Shaping a minibinder against a Campylobacter DUF1963 protein

A tryptophan in a loop, just after two methionines, was the most distinctive residue of the site on this DUF1963 domain-containing protein from Campylobacter. The binder was a 64-residue miniprotein that met it mainly through four strands. All structures and effects on binding described here were computed, and none was measured.

Target sequence: MFPASKLNFSSQIELPDYESDLIDSEKFYNEEIDEIYDMLYESYEENSNKILGHSNNIQDGMELECELVTNGLYCGDERAYESPKRFELEKNIPDWKLLLQIDSNEETDMMWCDYGKIYLWITKQNLKDKKFENSWLILQCD

Starting binder: MTIYKILALIEGIPVLFDIEYDPEDPRNIKANPRAVPPPPDLSDEDLEELKKKGGPLIAIEKIP

Here is the predicted structure of the unmutated complex.
Amino acid sequence: MFPASKLNFSSQIELPDYESDLIDSEKFYNEEIDEIYDMLYESYEENSNKILGHSNNIQDGMELECELVTNGLYCGDERAYESPKRFELEKNIPDWKLLLQIDSNEETDMMWCDYGKIYLWITKQNLKDKKFENSWLILQCD
Amino acid sequence: MTIYKILALIEGIPVLFDIEYDPEDPRNIKANPRAVPPPPDLSDEDLEELKKKGGPLIAIEKIP
């Protein structure tokens, strides 16, 4: 696999900066930036990759899971969702925001399970404080 | 295992996401997002054009 690949993104109006540490390619091409830019432009109508905004869920909504897991409840079991603590924590669902959504894409050789998506979630406060390391990753697939 | 390095502009800040993924162990997927400096060779005009059109830059590094 070559190190540089393109993704189709749906994002807010704010634009990305050019990345200078394209690792292992050792090649830093303005052409790759132009291709990514064109690919994003062509994908606006399909919205498969996103920065911020509302997630395109394959399965259930994810905000509650983020809150439960980051507060120590195991979410592979329905008992976490029936815990009395769940009802207190669900008040914090509005604190969670989608940071990044990435779809599977054969052009970039990215396949999350069987055509799934990955989602990074962050709280409003951590986003405001630029504490991106405090994000939570969820993978959904069929 | 593959590491995907994804760069996105989040509210004006370049953020690098290191996604560690093994398709034979997908439940062990991990991310290590962090703010990084903007690329040094972008002109102000290029940056403004990217701001108007949207979209992140993406790179993939494969670790053997």

Initially, binder Y4, I19, Y21 and I29 surrounded that tryptophan, target W112, while binder F17 lay against target L99, L100 and L120. Each round made swaps in the best design so far and was compared with it.

In round 1, K30R left the ranking about the same and was not kept. Lysine and arginine, both long and positive, only grazed target L137 from the binder's third strand.

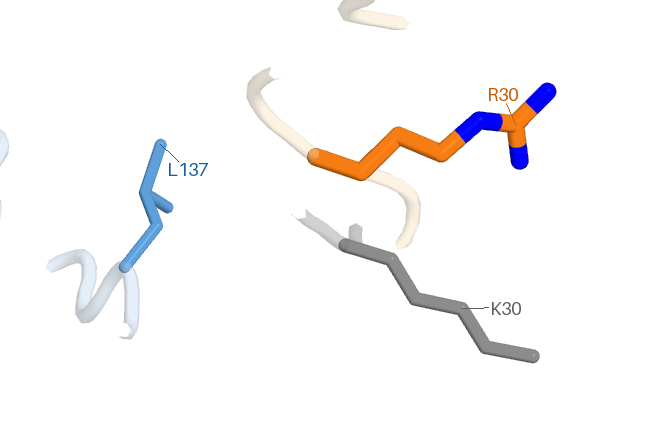
K30R near target L137, with the old side chain gray, the new one orange and target residues blue. In every panel, a dashed line is a polar contact in that particular model; the description keeps to bonds found in a majority of the models.

Round 2 tried A59G, which was computed to be about neutral and was set aside. In the fourth strand, alanine had brushed target P3 and S5, and glycine brushed only S5, so the missing methyl group apparently mattered little here.

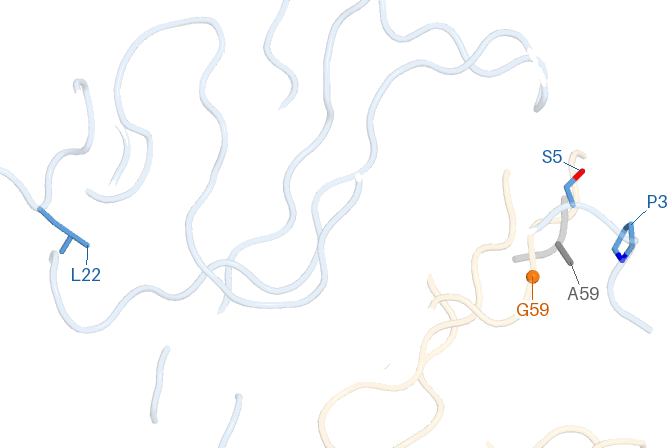
A59G with target P3, S5 and L22.

In round 3, E20M+K53N+P56I ranked higher and became the best design so far. In the fourth strand, proline had touched target F9 and I51. As the binder repositioned, isoleucine reached target N49, K50, I51, L100 and I102. Position 20 had no steady contact either way, and helix position 53 lost its faint ones. A branched hydrophobic residue, better suited to strands than proline, plausibly helped, but no swap was isolated.

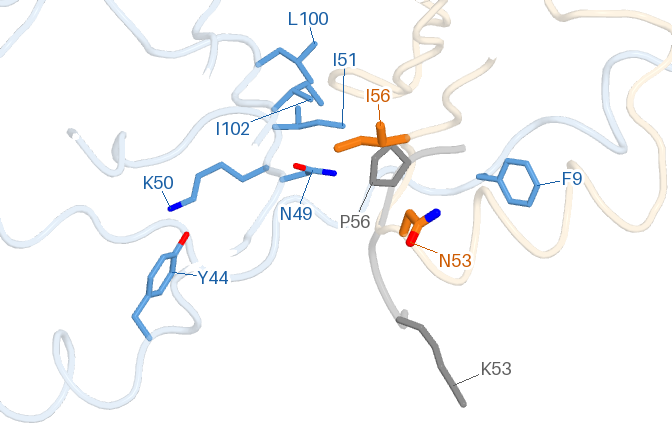
P56I and K53N with target residues including F9, I51, L100 and I102.

Round 4 combined V15I+I29Q+P33V and ranked far lower. Position 15 still met target F132. In a binder loop, I29 had rested against target W112, L137 and L139, whereas polar glutamine only skimmed the leucines. Valine at 33 lost proline's contact with target F132 and its backbone hydrogen bond to target E133. Either loss could have contributed.

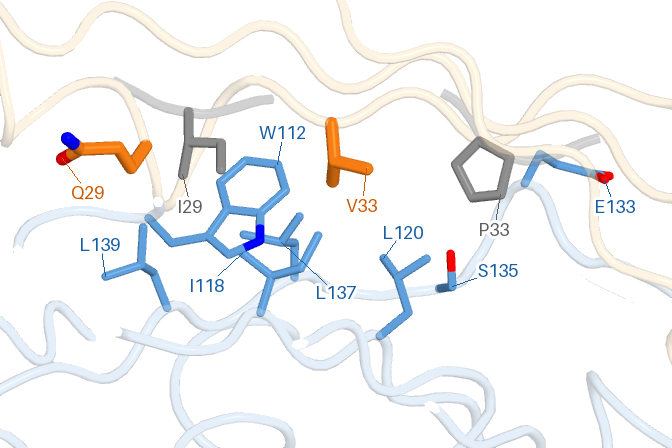
I29Q and P33V with target residues including W112, E133, L137 and L139.

I19H, in round 5, was computed to be strongly unfavorable. Isoleucine in the second strand had touched both W112 and I118 of the target. Histidine kept only W112, and binder I29 also lost that tryptophan. A flat, polar ring probably fitted poorly among these hydrophobic side chains.

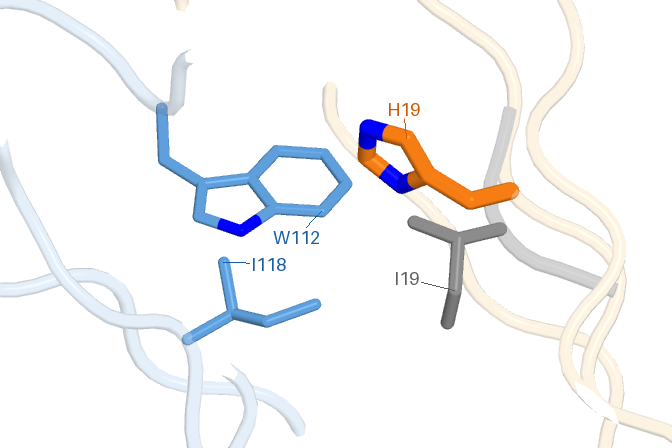
I19H with target W112 and I118.

With Y4R+I10V+L50E, round 6 ranked lower. In the first strand, tyrosine had lain against target M110 and W112. Arginine hydrogen-bonded to the backbone of target T108 and D109 but left W112. Valine at 10 added target L52 and F132 to I51 and L99, while helix position 50 remained without a steady partner. The added contacts brought no net benefit, though the cost could not be assigned to one swap.

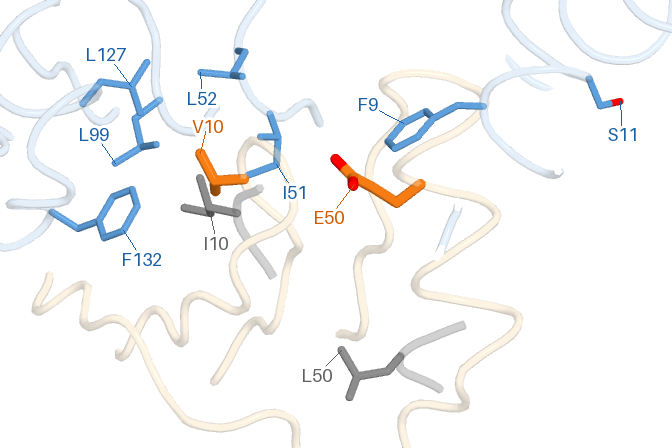
I10V and L50E with target residues including I51, L52, L99 and F132.

Round 7 made P64N, with essentially no change in rank, and it was not adopted. Neither residue, at the binder's very end, made lasting contact with the target.

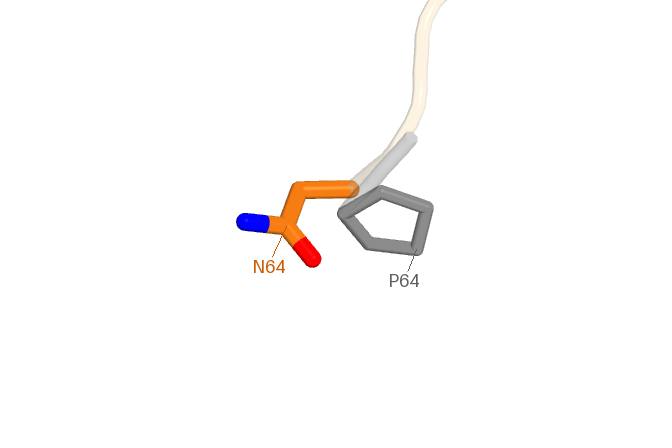
P64N, with no target residue close enough to be drawn.

In round 8, I19K ranked far lower. Lysine retained isoleucine's contacts with target W112 and I118 and even added L137, so contact alone did not explain the drop. The likely cost was placing a charge in hydrophobic surroundings. Together with histidine, this suggested that position 19 needed a nonpolar side chain.

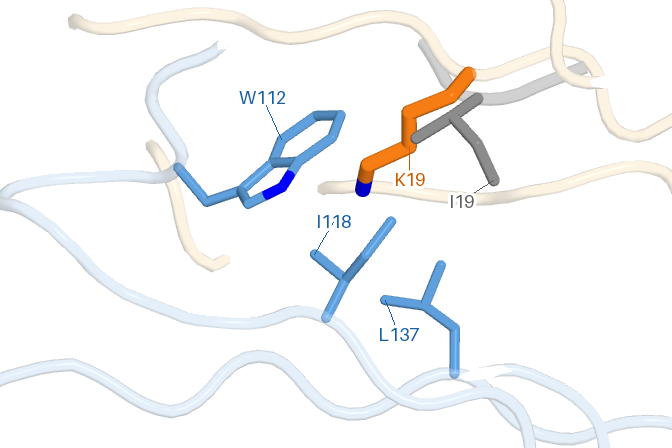
I19K with target W112, I118 and L137.

Round 9, Y4W+E11A+G54V, was computed to be highly unfavorable. Beforehand, binder Y4 had met target M110 and W112, and the loop residues E11 and G54 had touched target L52 and, faintly, I51. The variant could not be placed reliably on the target, leaving no new contacts to interpret. Extra bulk at 4 or lost glycine flexibility at 54 were only possible explanations.

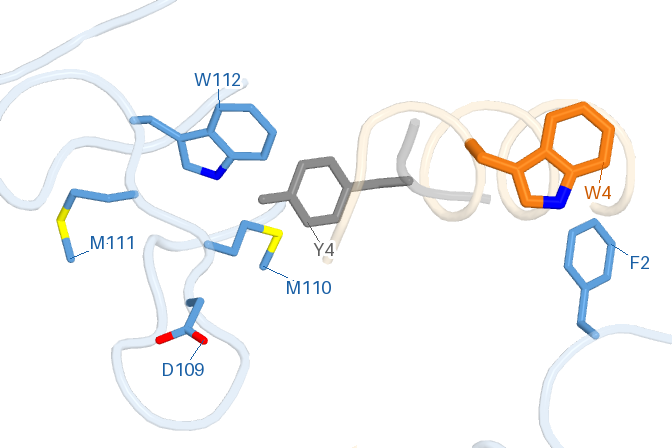
Y4W with target residues including D109, M110 and W112.

L9V+A31L+P33L ranked lower in round 10. Position 9 stayed marginal to target I51. In the third strand, leucine at 31 extended alanine's contact with target L137 to L120 and S135, while leucine at 33 kept target F132 but lost the backbone hydrogen bond to E133. Binder I19 also parted from target I118. The larger side chains may have pushed the binder out of its fit.

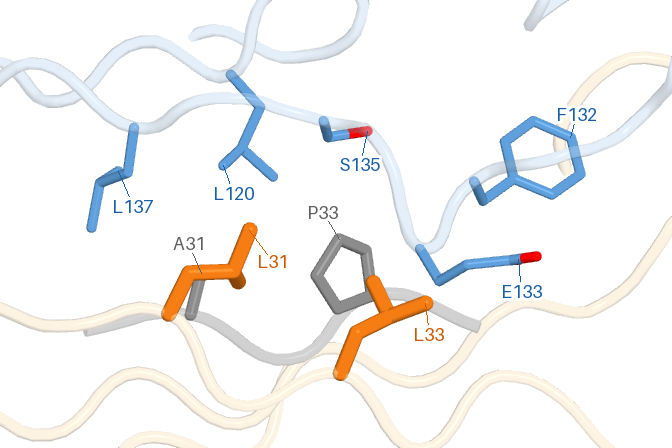
P33L and A31L with target L120, F132, E133, S135 and L137.

Round 11 returned to A59G, now on the round 3 design, and it ranked higher, becoming the best design so far. Alanine had no steady contact, and glycine merely brushed target F2. The binder resettled, with its I6, I10 and A31 gaining target L7, F132 and L120, while other contacts lapsed. Backbone freedom may have allowed this adjustment. Since the same swap had been neutral earlier, its value appeared to depend on the surrounding sequence.

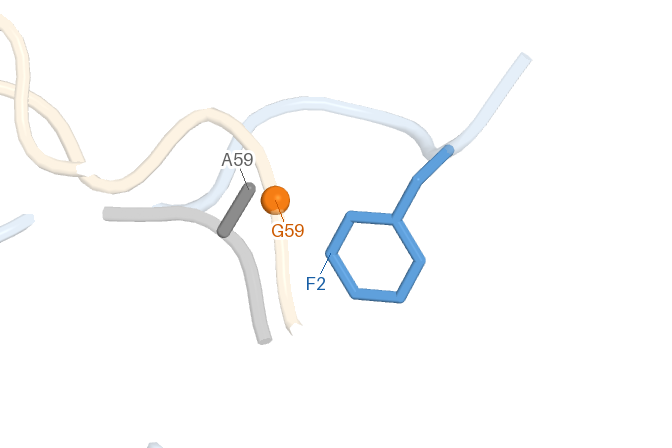
A59G with target F2.

In round 12, F17E was computed to be unfavorable. From the second strand, phenylalanine had spanned target L99, L100 and L120, but glutamate reached only L100. Replacing a broad nonpolar ring with a carboxylate probably left this leucine patch poorly covered.

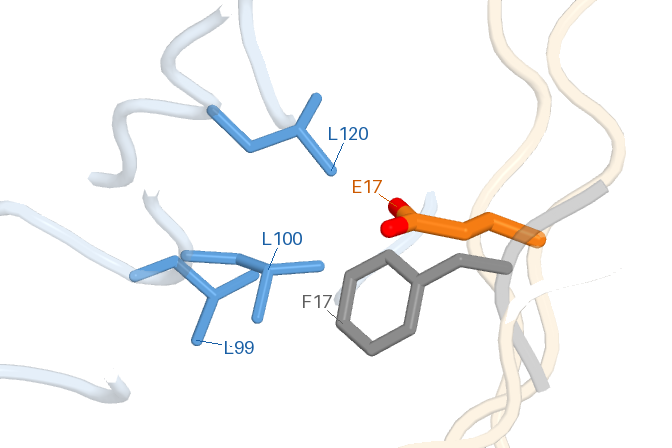
F17E with target L99, L100 and L120.

Y4R+I29L+G59A, in round 13, ranked much lower. Arginine preserved tyrosine's backbone hydrogen bond to target D109 and its contacts with M110 and W112, and added a salt bridge to D109. Leucine at 29 kept target W112 and L139 but lost L137. Alanine at 59 undid the previous gain's swap and lost the light touch on target F2. The salt bridge did not rescue the combination, and the individual effects remained unresolved.

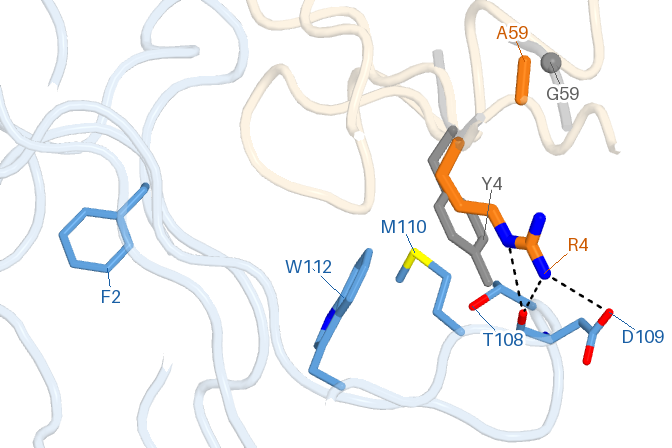
Y4R and G59A with target residues including F2, D109, M110 and W112.

Round 14 introduced I60T, which ranked about level and was not kept. Isoleucine in the fourth strand had leaned on target F2, and the smaller, polar threonine only grazed it. That contact seemed to contribute little.

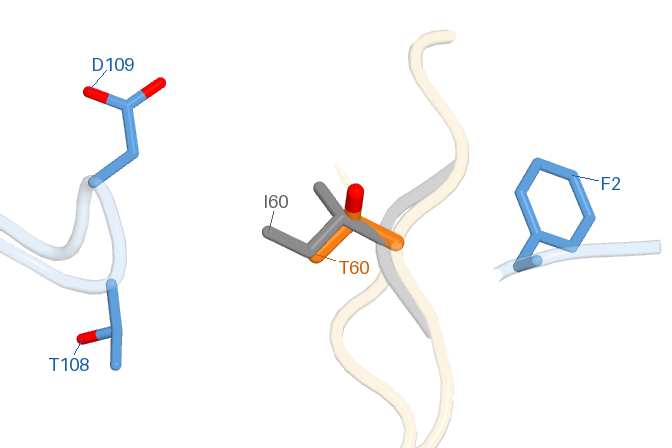
I60T with target F2, T108 and D109.

In round 15, I56H ranked far lower. By this stage isoleucine sat against target A4 instead of its round 3 partners. Histidine found no steady partner, and as the binder moved, its I6 and I10 lost target L7 and F132. Isoleucine may therefore have helped position the fourth strand, beyond making its own contact.

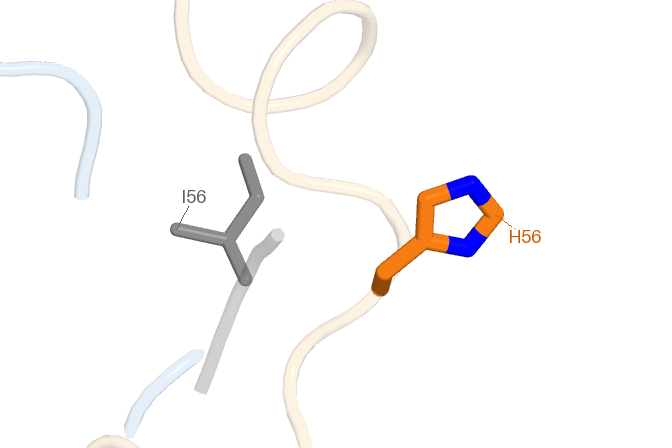
I56H, with the old binder laid onto the new pose and no target residue close enough to be drawn.

D25N made no appreciable difference to the ranking in round 16 and was left out. This loop position had no stable target contact with or without its charge.

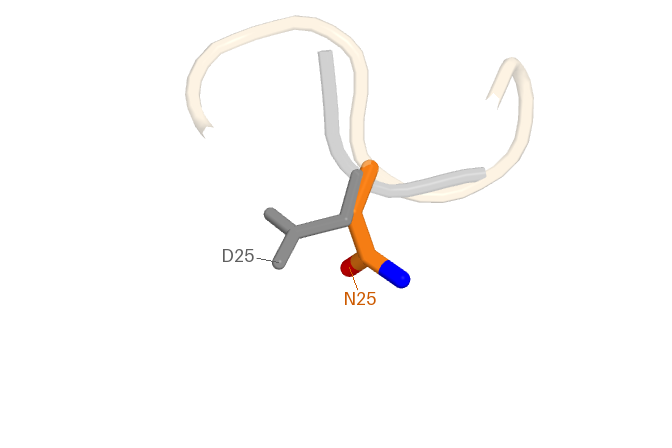
D25N, with no target residue close enough to be drawn.

The best design overall came from round 11 and carried E20M+K53N+P56I+A59G. It ranked far higher than the start, with a confidently predicted interface.

Final binder: MTIYKILALIEGIPVLFDIMYDPEDPRNIKANPRAVPPPPDLSDEDLEELKKNGGILIGIEKIP

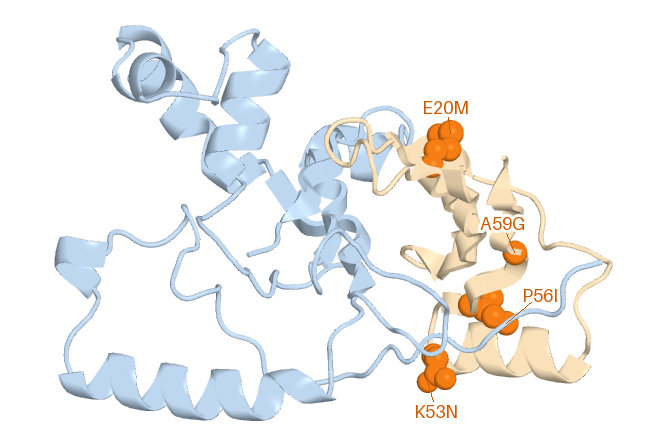
The final complex, with the target pale blue, the binder pale orange and side chains that differ from the start as orange spheres.

The predictions favored a largely hydrophobic binder face. The clearest preferences, from single swaps, were for isoleucine at 19 against target W112 and I118, phenylalanine at 17 over target L99, L100 and L120, and isoleucine at 56, with glycine at 59 helping in that setting. Combined swaps gave weaker support for keeping binder Y4 and I29 around target W112, and compact A31 and P33 near target L120. In the final model, binder Y4, Y21 and L57 also hydrogen-bonded to the target backbone at D109, C113 and S5.

The predictions argued against polar or charged side chains at binder positions 17, 19 and 56, and against enlarging 31 and 33 together. Positions 25, 30, 60 and 64 tolerated the swaps tried. Extra contacts did not by themselves improve predicted binding, and the favored designs kept nonpolar side chains against the target's tryptophan and leucines.